Mutating a minibinder against a Lysobacter PilZ domain-containing protein

Target sequence: MTTEGNETGGRRAPRQAVDVLVPVVNAMTQRAMGLTRDISRGGMKMQVVEPLVDQALYQVRMELPMGEGRLPVEAGAQVVRQQREPDGAVLVGLRFVHLETAHRERLGDWLLASGVDAGTS

Starting binder sequence: SGLIEKLKKFFKEAKEMSKEEIEELLEEMIEKAKELDSLKAKGFAEVLLIFKIFLKSGHLSVDKLIEVVYRAVEIYMSEEDVEKVKEAYEEAKQ

Here is the predicted structure of the unmutated complex.
Amino acid sequence: MTTEGNETGGRRAPRQAVDVLVPVVNAMTQRAMGLTRDISRGGMKMQVVEPLVDQALYQVRMELPMGEGRLPVEAGAQVVRQQREPDGAVLVGLRFVHLETAHRERLGDWLLASGVDAGTS
Amino acid sequence: SGLIEKLKKFFKEAKEMSKEEIEELLEEMIEKAKELDSLKAKGFAEVLLIFKIFLKSGHLSVDKLIEVVYRAVEIYMSEEDVEKVKEAYEEAKQ
Repeated sequence: MTTEGNETGGRRAPRQAVDVLVPVVNAMTQRAMGLTRDISRGGMKMQVVEPLVDQALYQVRMELPMGEGRLPVEAGAQVVRQQREPDGAVLVGLRFVHLETAHRERLGDWLLASGVDAGTS
Repeated sequence: SGLIEKLKKFFKEAKEMSKEEIEELLEEMIEKAKELDSLKAKGFAEVLLIFKIFLKSGHLSVDKLIEVVYRAVEIYMSEEDVEKVKEAYEEAKQ
């Protein structure tokens, strides 16, 4: 009996933070932006290859892996936080300010399938 | 193509390569992807660049690199190309 999926509400604990490593590309320039650290319905946190402009709006694109397929998601995202870590990493929090309906649905489907929405509030 | 051969080498050998050797191989794969002159290959090259940068900075482990490179192959390359590297990936995963 395996069981990552074992229902243990005990010390084994609720779901650990999801390690979401999805590349993010600037949809307007096609240039690499970074790699996600987490993704939620309302935004994401990512480590960026170079600093972004605080409060600026970026059109971002990512390919969310789901089974053997992928779910393309584009979003308008606003930089709401940016922090330099001691080791040089730049972490950016972004709020999604625009998603077309199809892309919002794909993101929702992905979050449900990945357990993020099922295990967190 | 030369990209497929480099991907097979990566999956077969990455766990035994030094970090610097992996970075060099990633750079070679990026160059080969750019030579293909297609939108998908260009996208693959950009994604590999992200992985190389984060490997170099210590924010991406080799085990995670193996996983995300294969995922990128599934996204950006043909099913035929995926099949050519799948066995090497499965062995690397274990």

All structures and effects described here were computed rather than measured.

1. The first variant combined I to V at position 50 with Y to A at position 76. In the starting binder, the initial reference, I50 on helix 3 lay against target P23, A32, G34 and L35, while Y76 on helix 4 grazed target E63. According to the model, the pair likely diminished binding. The variant could not be placed reliably, though both smaller side chains plausibly buried less surface.

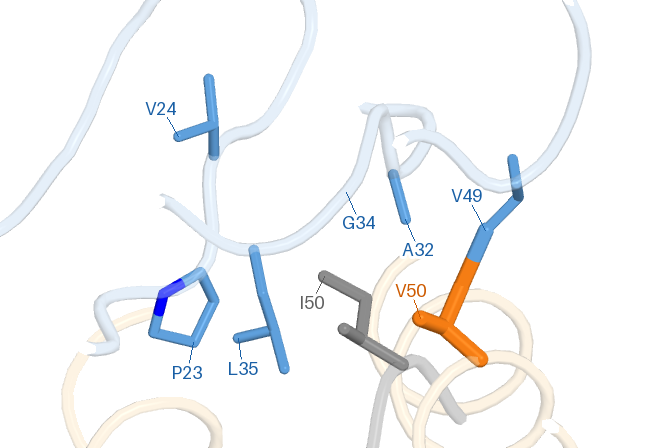
I to V at position 50, with the old side chain gray, the new one orange, and target residues including P23, A32 and L35 blue. These views use one predicted model apiece and draw its polar contacts as dashes; only those that persist from model to model count as bonds in the text.

2. The mutation F to H at position 54 replaced a helix 3 ring that contacted target G34, L35, Q47, V48 and V49. Versus the reference, the variant was predicted to bind far worse. Its placement was uncertain, but histidine, being smaller and more polar, probably suited this largely hydrophobic patch poorly.

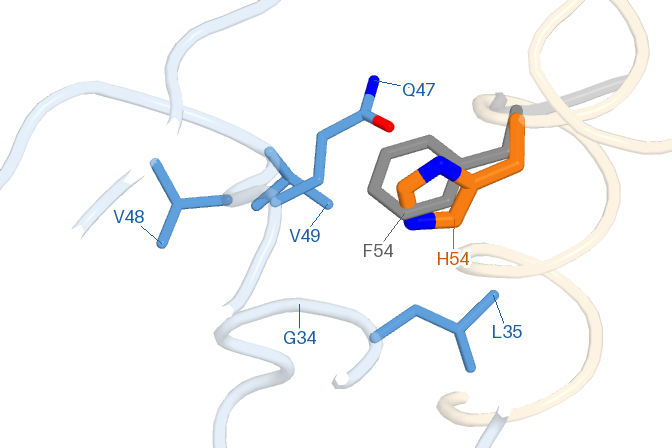
F to H at position 54, overlaid on the earlier pose beside target L35, Q47 and V49.

3. Next, F to G at position 54 removed that ring, and I to W at position 75 enlarged a helix 4 residue touching target E63 and R70. Predicted binding strength shrank greatly. No dependable pose emerged; losing the ring was a likely cause, although tryptophan's bulk may have contributed.

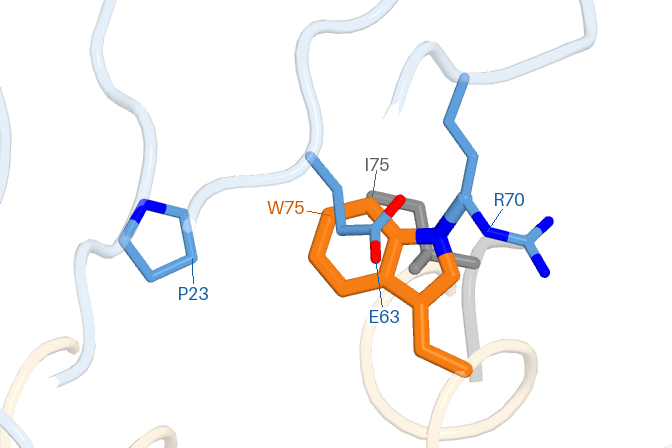
I to W at position 75, with target P23, E63 and R70.

4. The mutation K to R at position 42 altered a helix 3 residue with no steady target contact. The binder bearing it was predicted to engage the target far more tightly, and became the reference. R42 only grazed target R70, but the pose shifted. Binder L39 now met target G69 and hydrogen-bonded through its backbone to R70, while binder K40 bonded to the backbone of target G67. Hydrogen bonds to target A32 and D87 were lost. The benefit probably came from the new hold on the target's G67 to R70 segment, though arginine's own contact did not explain the shift.

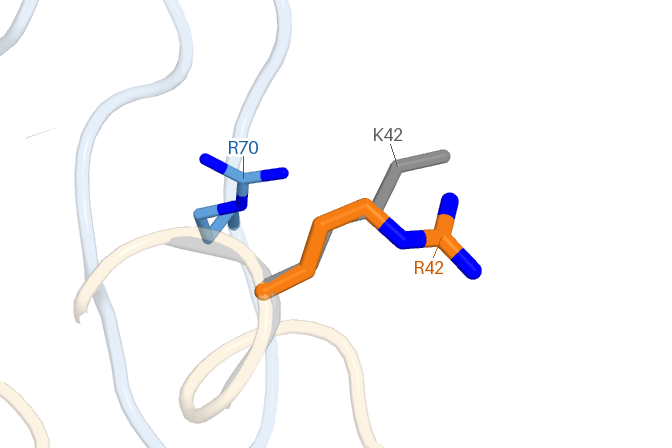
K to R at position 42, overlaid on the new pose beside target R70.

5. This variant paired F to Y at position 54 with H to N at position 59. F54 covered target L35, Q47, V48 and V49; the binder's loop residue H59 touched target G88 and A89 and bonded through its backbone to Q47. The result was a steep decline in predicted binding. Y54 hydrogen-bonded to target R37 and Q47 but left both valines, and N59 made no lasting contact. The new polar bonds apparently could not replace the lost packing.

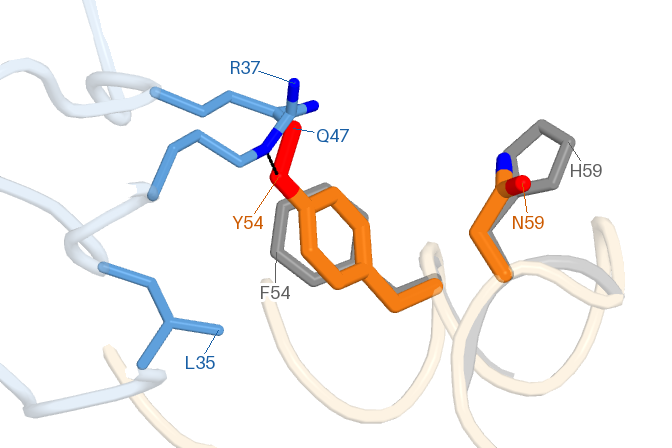
F to Y at position 54 and H to N at position 59, with target L35, R37 and Q47.

6. Here L to Y at position 39 accompanied I to L at position 75. L39, on helix 3, held target G69 and R70, and I75 now rested on target V20, L21 and P65. For this binder, the pair hindered modelled binding. Y39 kept the old contacts, whereas L75 retained only L21, suggesting that isoleucine's branching fitted that hydrophobic patch better.

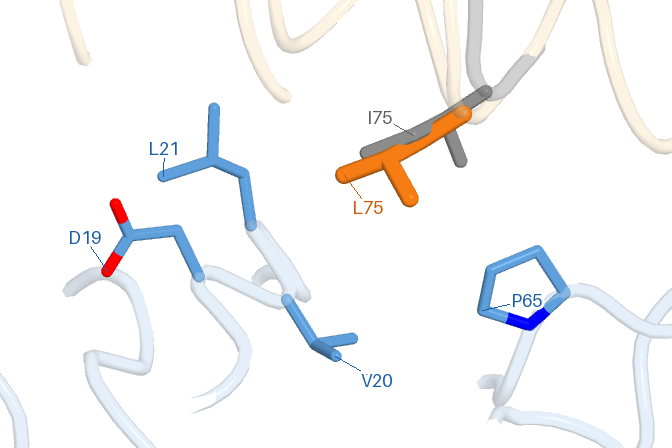
I to L at position 75, with target V20, L21 and P65.

7. On helix 4, V to T at position 68 came with R to Y at position 71. V68 had brushed target L21, and R71 had lain against it. The model indicated that binding was likely much diminished. T68 met L21, and Y71 reached target V22, P65, R70 and the E63 backbone. The pose shifted and binder L39 and K40 lost their hold on the G67 to R70 segment, which probably outweighed the new contacts.

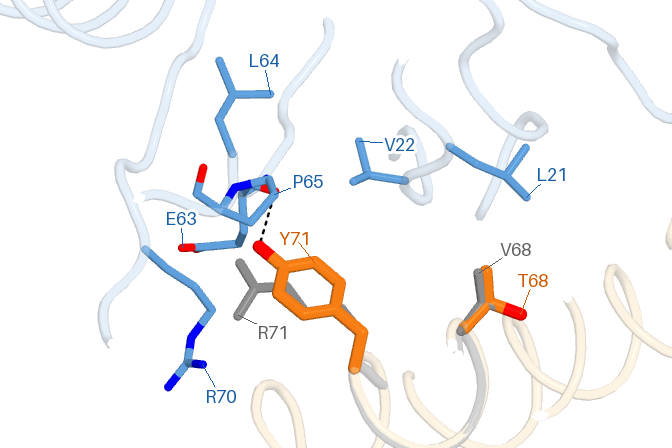
R to Y at position 71 and V to T at position 68, with target L21, V22, P65 and R70.

8. The mutation K to S at position 40 was joined by F to L at position 54. K40 had bonded to target G67 and touched E68 and G69, while F54 covered its hydrophobic patch. Against the reference, the variant was expected to bind worse. S40 only skimmed G67 and E68, and L54 lost target L35 and V48, so either shortening could have been responsible.

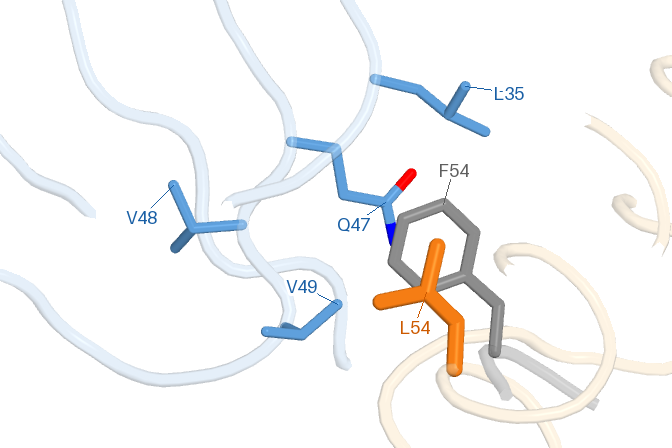
F to L at position 54, with target L35, Q47, V48 and V49.

9. Made alone, F to L at position 54 again removed the ring from target L35, Q47, V48 and V49. Computed binding strength shrank. Leucine reached only Q47 and V49, suggesting that hydrophobicity without the ring's breadth was insufficient.

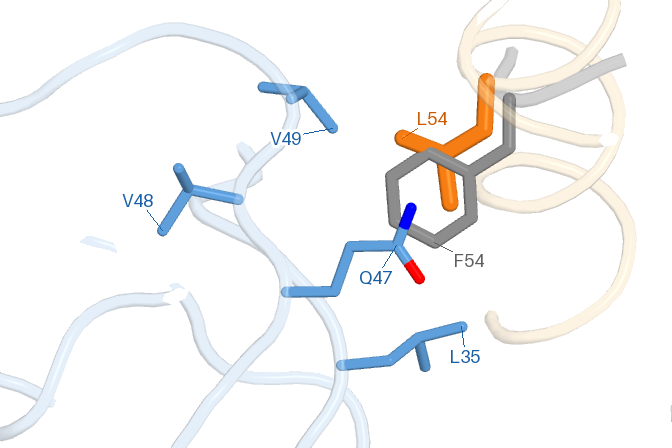
F to L at position 54, beside target L35 and Q47 to V49.

10. The mutation F to M at position 51 changed a helix 3 residue lying on target L35. This binder was predicted to engage the target about as tightly as the reference, which was retained. M51 still touched L35, so a flexible nonpolar chain seemed an adequate substitute here.

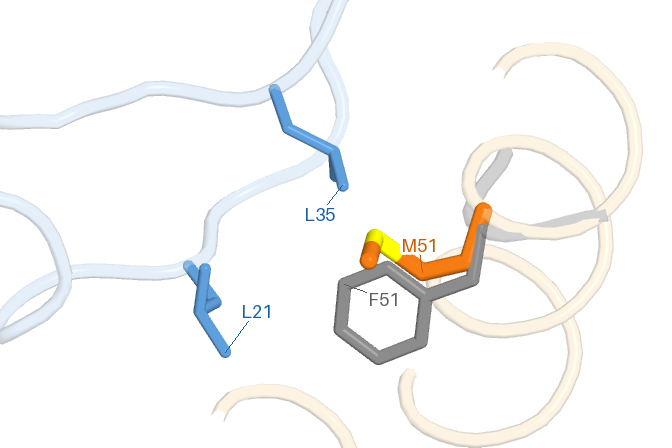
F to M at position 51, with target L21 and L35.

11. This variant combined E to S at position 46 with H to I at position 59. E46, on helix 3, touched target P23 and formed a salt bridge with R70; H59 contacted target Q47, G88 and A89. Introducing both brought a large decline in predicted binding. Their packing survived, but the salt bridge vanished, as did backbone hydrogen bonds from binder positions 59 and 39. These polar losses were the likely cause.

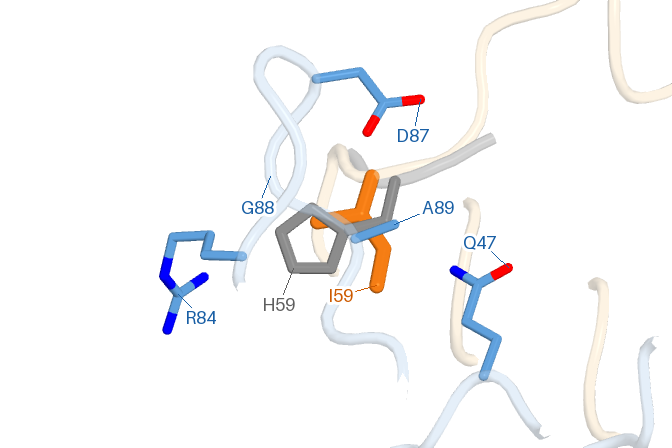
H to I at position 59, with target Q47, G88 and A89.

12. Next came H to A at position 59 and V to A at position 68, trimming residues that had respectively lain against target G88 and A89 and grazed target L21. The pair helped predicted binding, and joined R42 in the new reference. A59 lost the packing but kept the backbone bond to target Q47, and A68 still grazed L21. The contacts did not explain the gain, and neither mutation was tested alone.

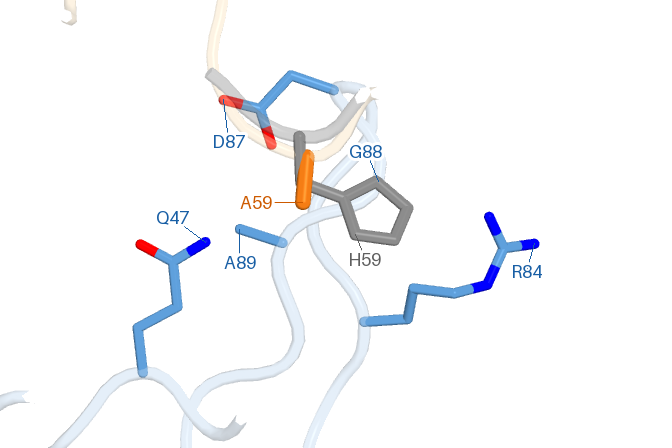
H to A at position 59, with target Q47, G88 and A89.

13. Here K to E at position 12 accompanied V to L at position 47. K12, on helix 1, had no stable target contact, while V47, on helix 3, sat on target P23 and L35. By the model's account, the pair likely diminished binding sharply. E12 stayed out of contact, and L47 traded L35 for target A32 as the shifted binder lost its bonds to target G67 and R70. Leucine may have been too long for the site.

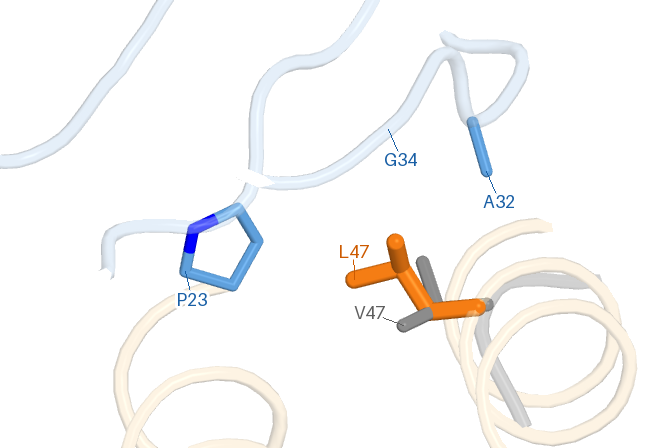
V to L at position 47, with target P23, A32 and G34.

14. The mutation F to L at position 54 was paired with I to V at position 75. F54 had covered the patch around target L35, and I75 had touched target V20, L21 and P65. Versus the reference, the variant was predicted to bind far worse. L54 lost target L35 and V48, and V75 merely brushed target D19 and P65, probably loosening both helices' hold.

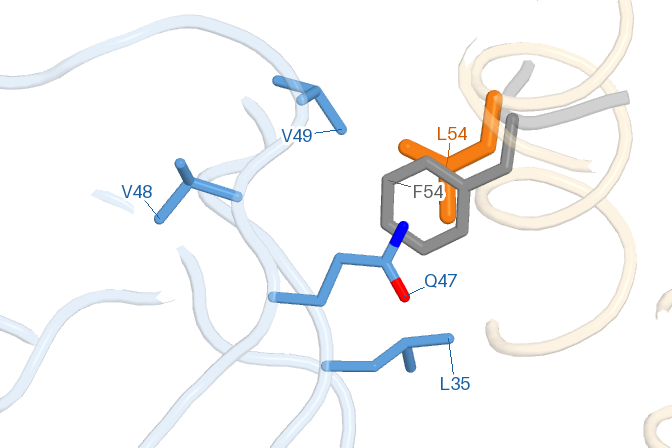
F to L at position 54, near target L35, Q47, V48 and V49.

15. On helix 3, V to L at position 47 came with S to K at position 57. V47 had touched target P23 and L35; S57 had no steady partner. Modelled binding strength shrank greatly. In a different pose, L47 met target P23 and A32, and K57 met target G88. Leucine's bulk was again a plausible cause, though lysine could not be excluded.

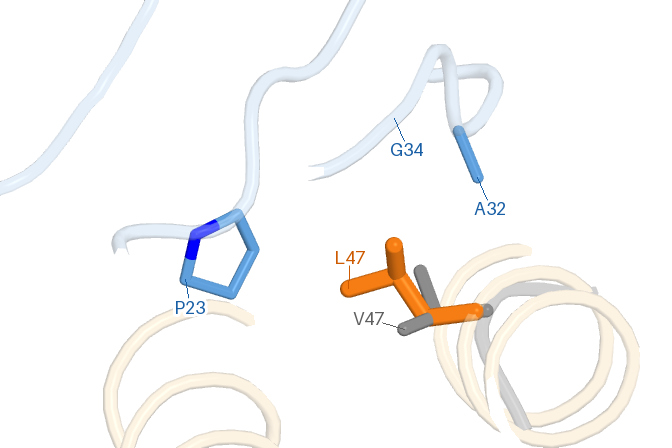
V to L at position 47, beside target P23, A32 and G34.

16. This variant carried G to I at position 43 and I to V at position 75. G43, on helix 3, had grazed target R70, and I75 had rested on target V20, L21 and P65. The binder was predicted to engage the target far less tightly than the reference. I43 met target Q30, V75 moved to target E63 and R70, and binder L39 and K40 lost their hydrogen bonds. Added bulk at position 43 may have forced the shift, but its effect was not isolated.

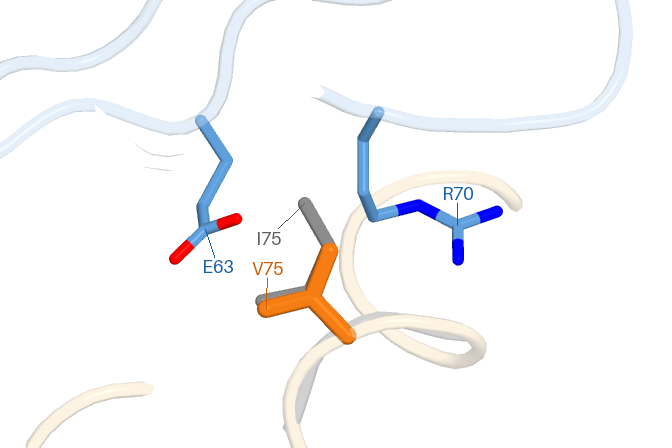
I to V at position 75, overlaid on the new pose beside target E63 and R70.

17. The single mutation F to L at position 54 was repeated in the reference carrying A59 and A68, where F54 still covered the same patch. It produced a large decline in predicted binding. Leucine again missed target L35 and V48, while binder K40 lost target G69 and binder F51 lost target L21. The ring seemed to matter even more in this background.

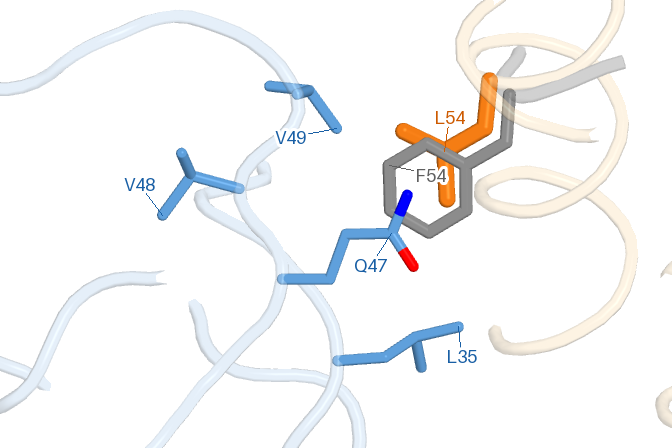
F to L at position 54, with target L35 and Q47 to V49.

18. On helix 3, V to L at position 47 accompanied I to T at position 53. V47 had contacted target P23 and L35, and I53 target V49. The pair hindered predicted binding. T53 kept V49, but L47 again exchanged L35 for target A32 in an altered pose, consistent with limited room at position 47.

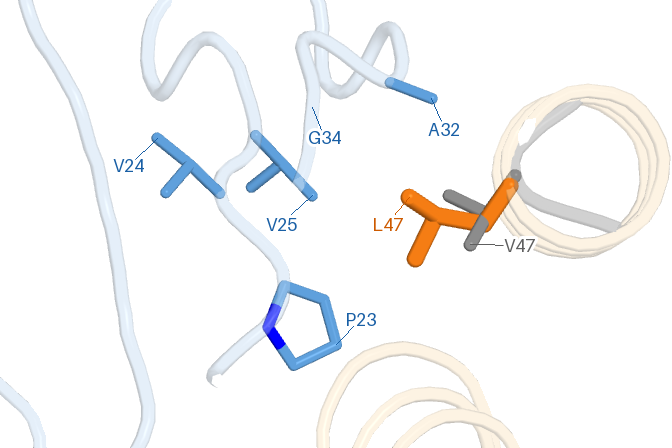
V to L at position 47, with target P23, V24, V25, A32 and G34.

The best design was variant 12, predicted to bind far better than the start. It carried K to R at position 42, H to A at position 59 and V to A at position 68.

Final binder sequence: SGLIEKLKKFFKEAKEMSKEEIEELLEEMIEKAKELDSLKARGFAEVLLIFKIFLKSGALSVDKLIEAVYRAVEIYMSEEDVEKVKEAYEEAKQ

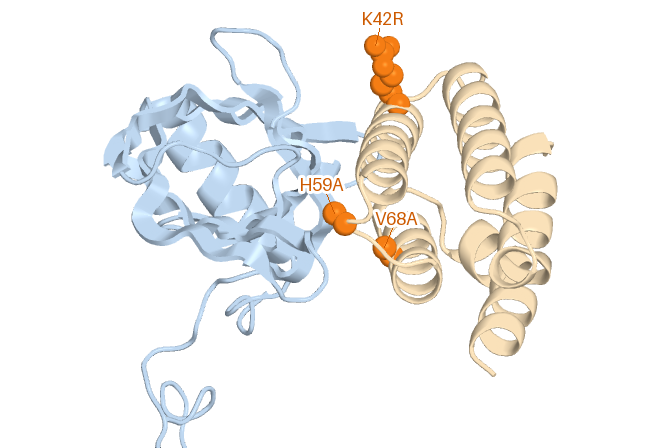
The final complex, with the target pale blue, the binder pale orange and the mutated side chains as orange spheres.

The predictions favor a nonpolar helix 3 face against the target's strands: phenylalanine at binder position 54 over target L35, Q47, V48 and V49, compact valine at 47 and isoleucine at 50 over target P23 and L35, and phenylalanine or methionine at 51. On helix 4, they favor isoleucine at 75 against target V20, L21 and P65.

Around this core, they favor arginine at 42 and the accompanying pose, in which binder L39 and K40 hold the target's G67 to R70 segment and acidic E46 pairs with target R70. Alanines at 59 and 68 are favored together, with the backbone bond to target Q47 preserved. The clearest thing to avoid is a smaller or more polar residue at 54. Evidence from paired mutations also argues against added bulk at 43 or 47 and against replacing I75.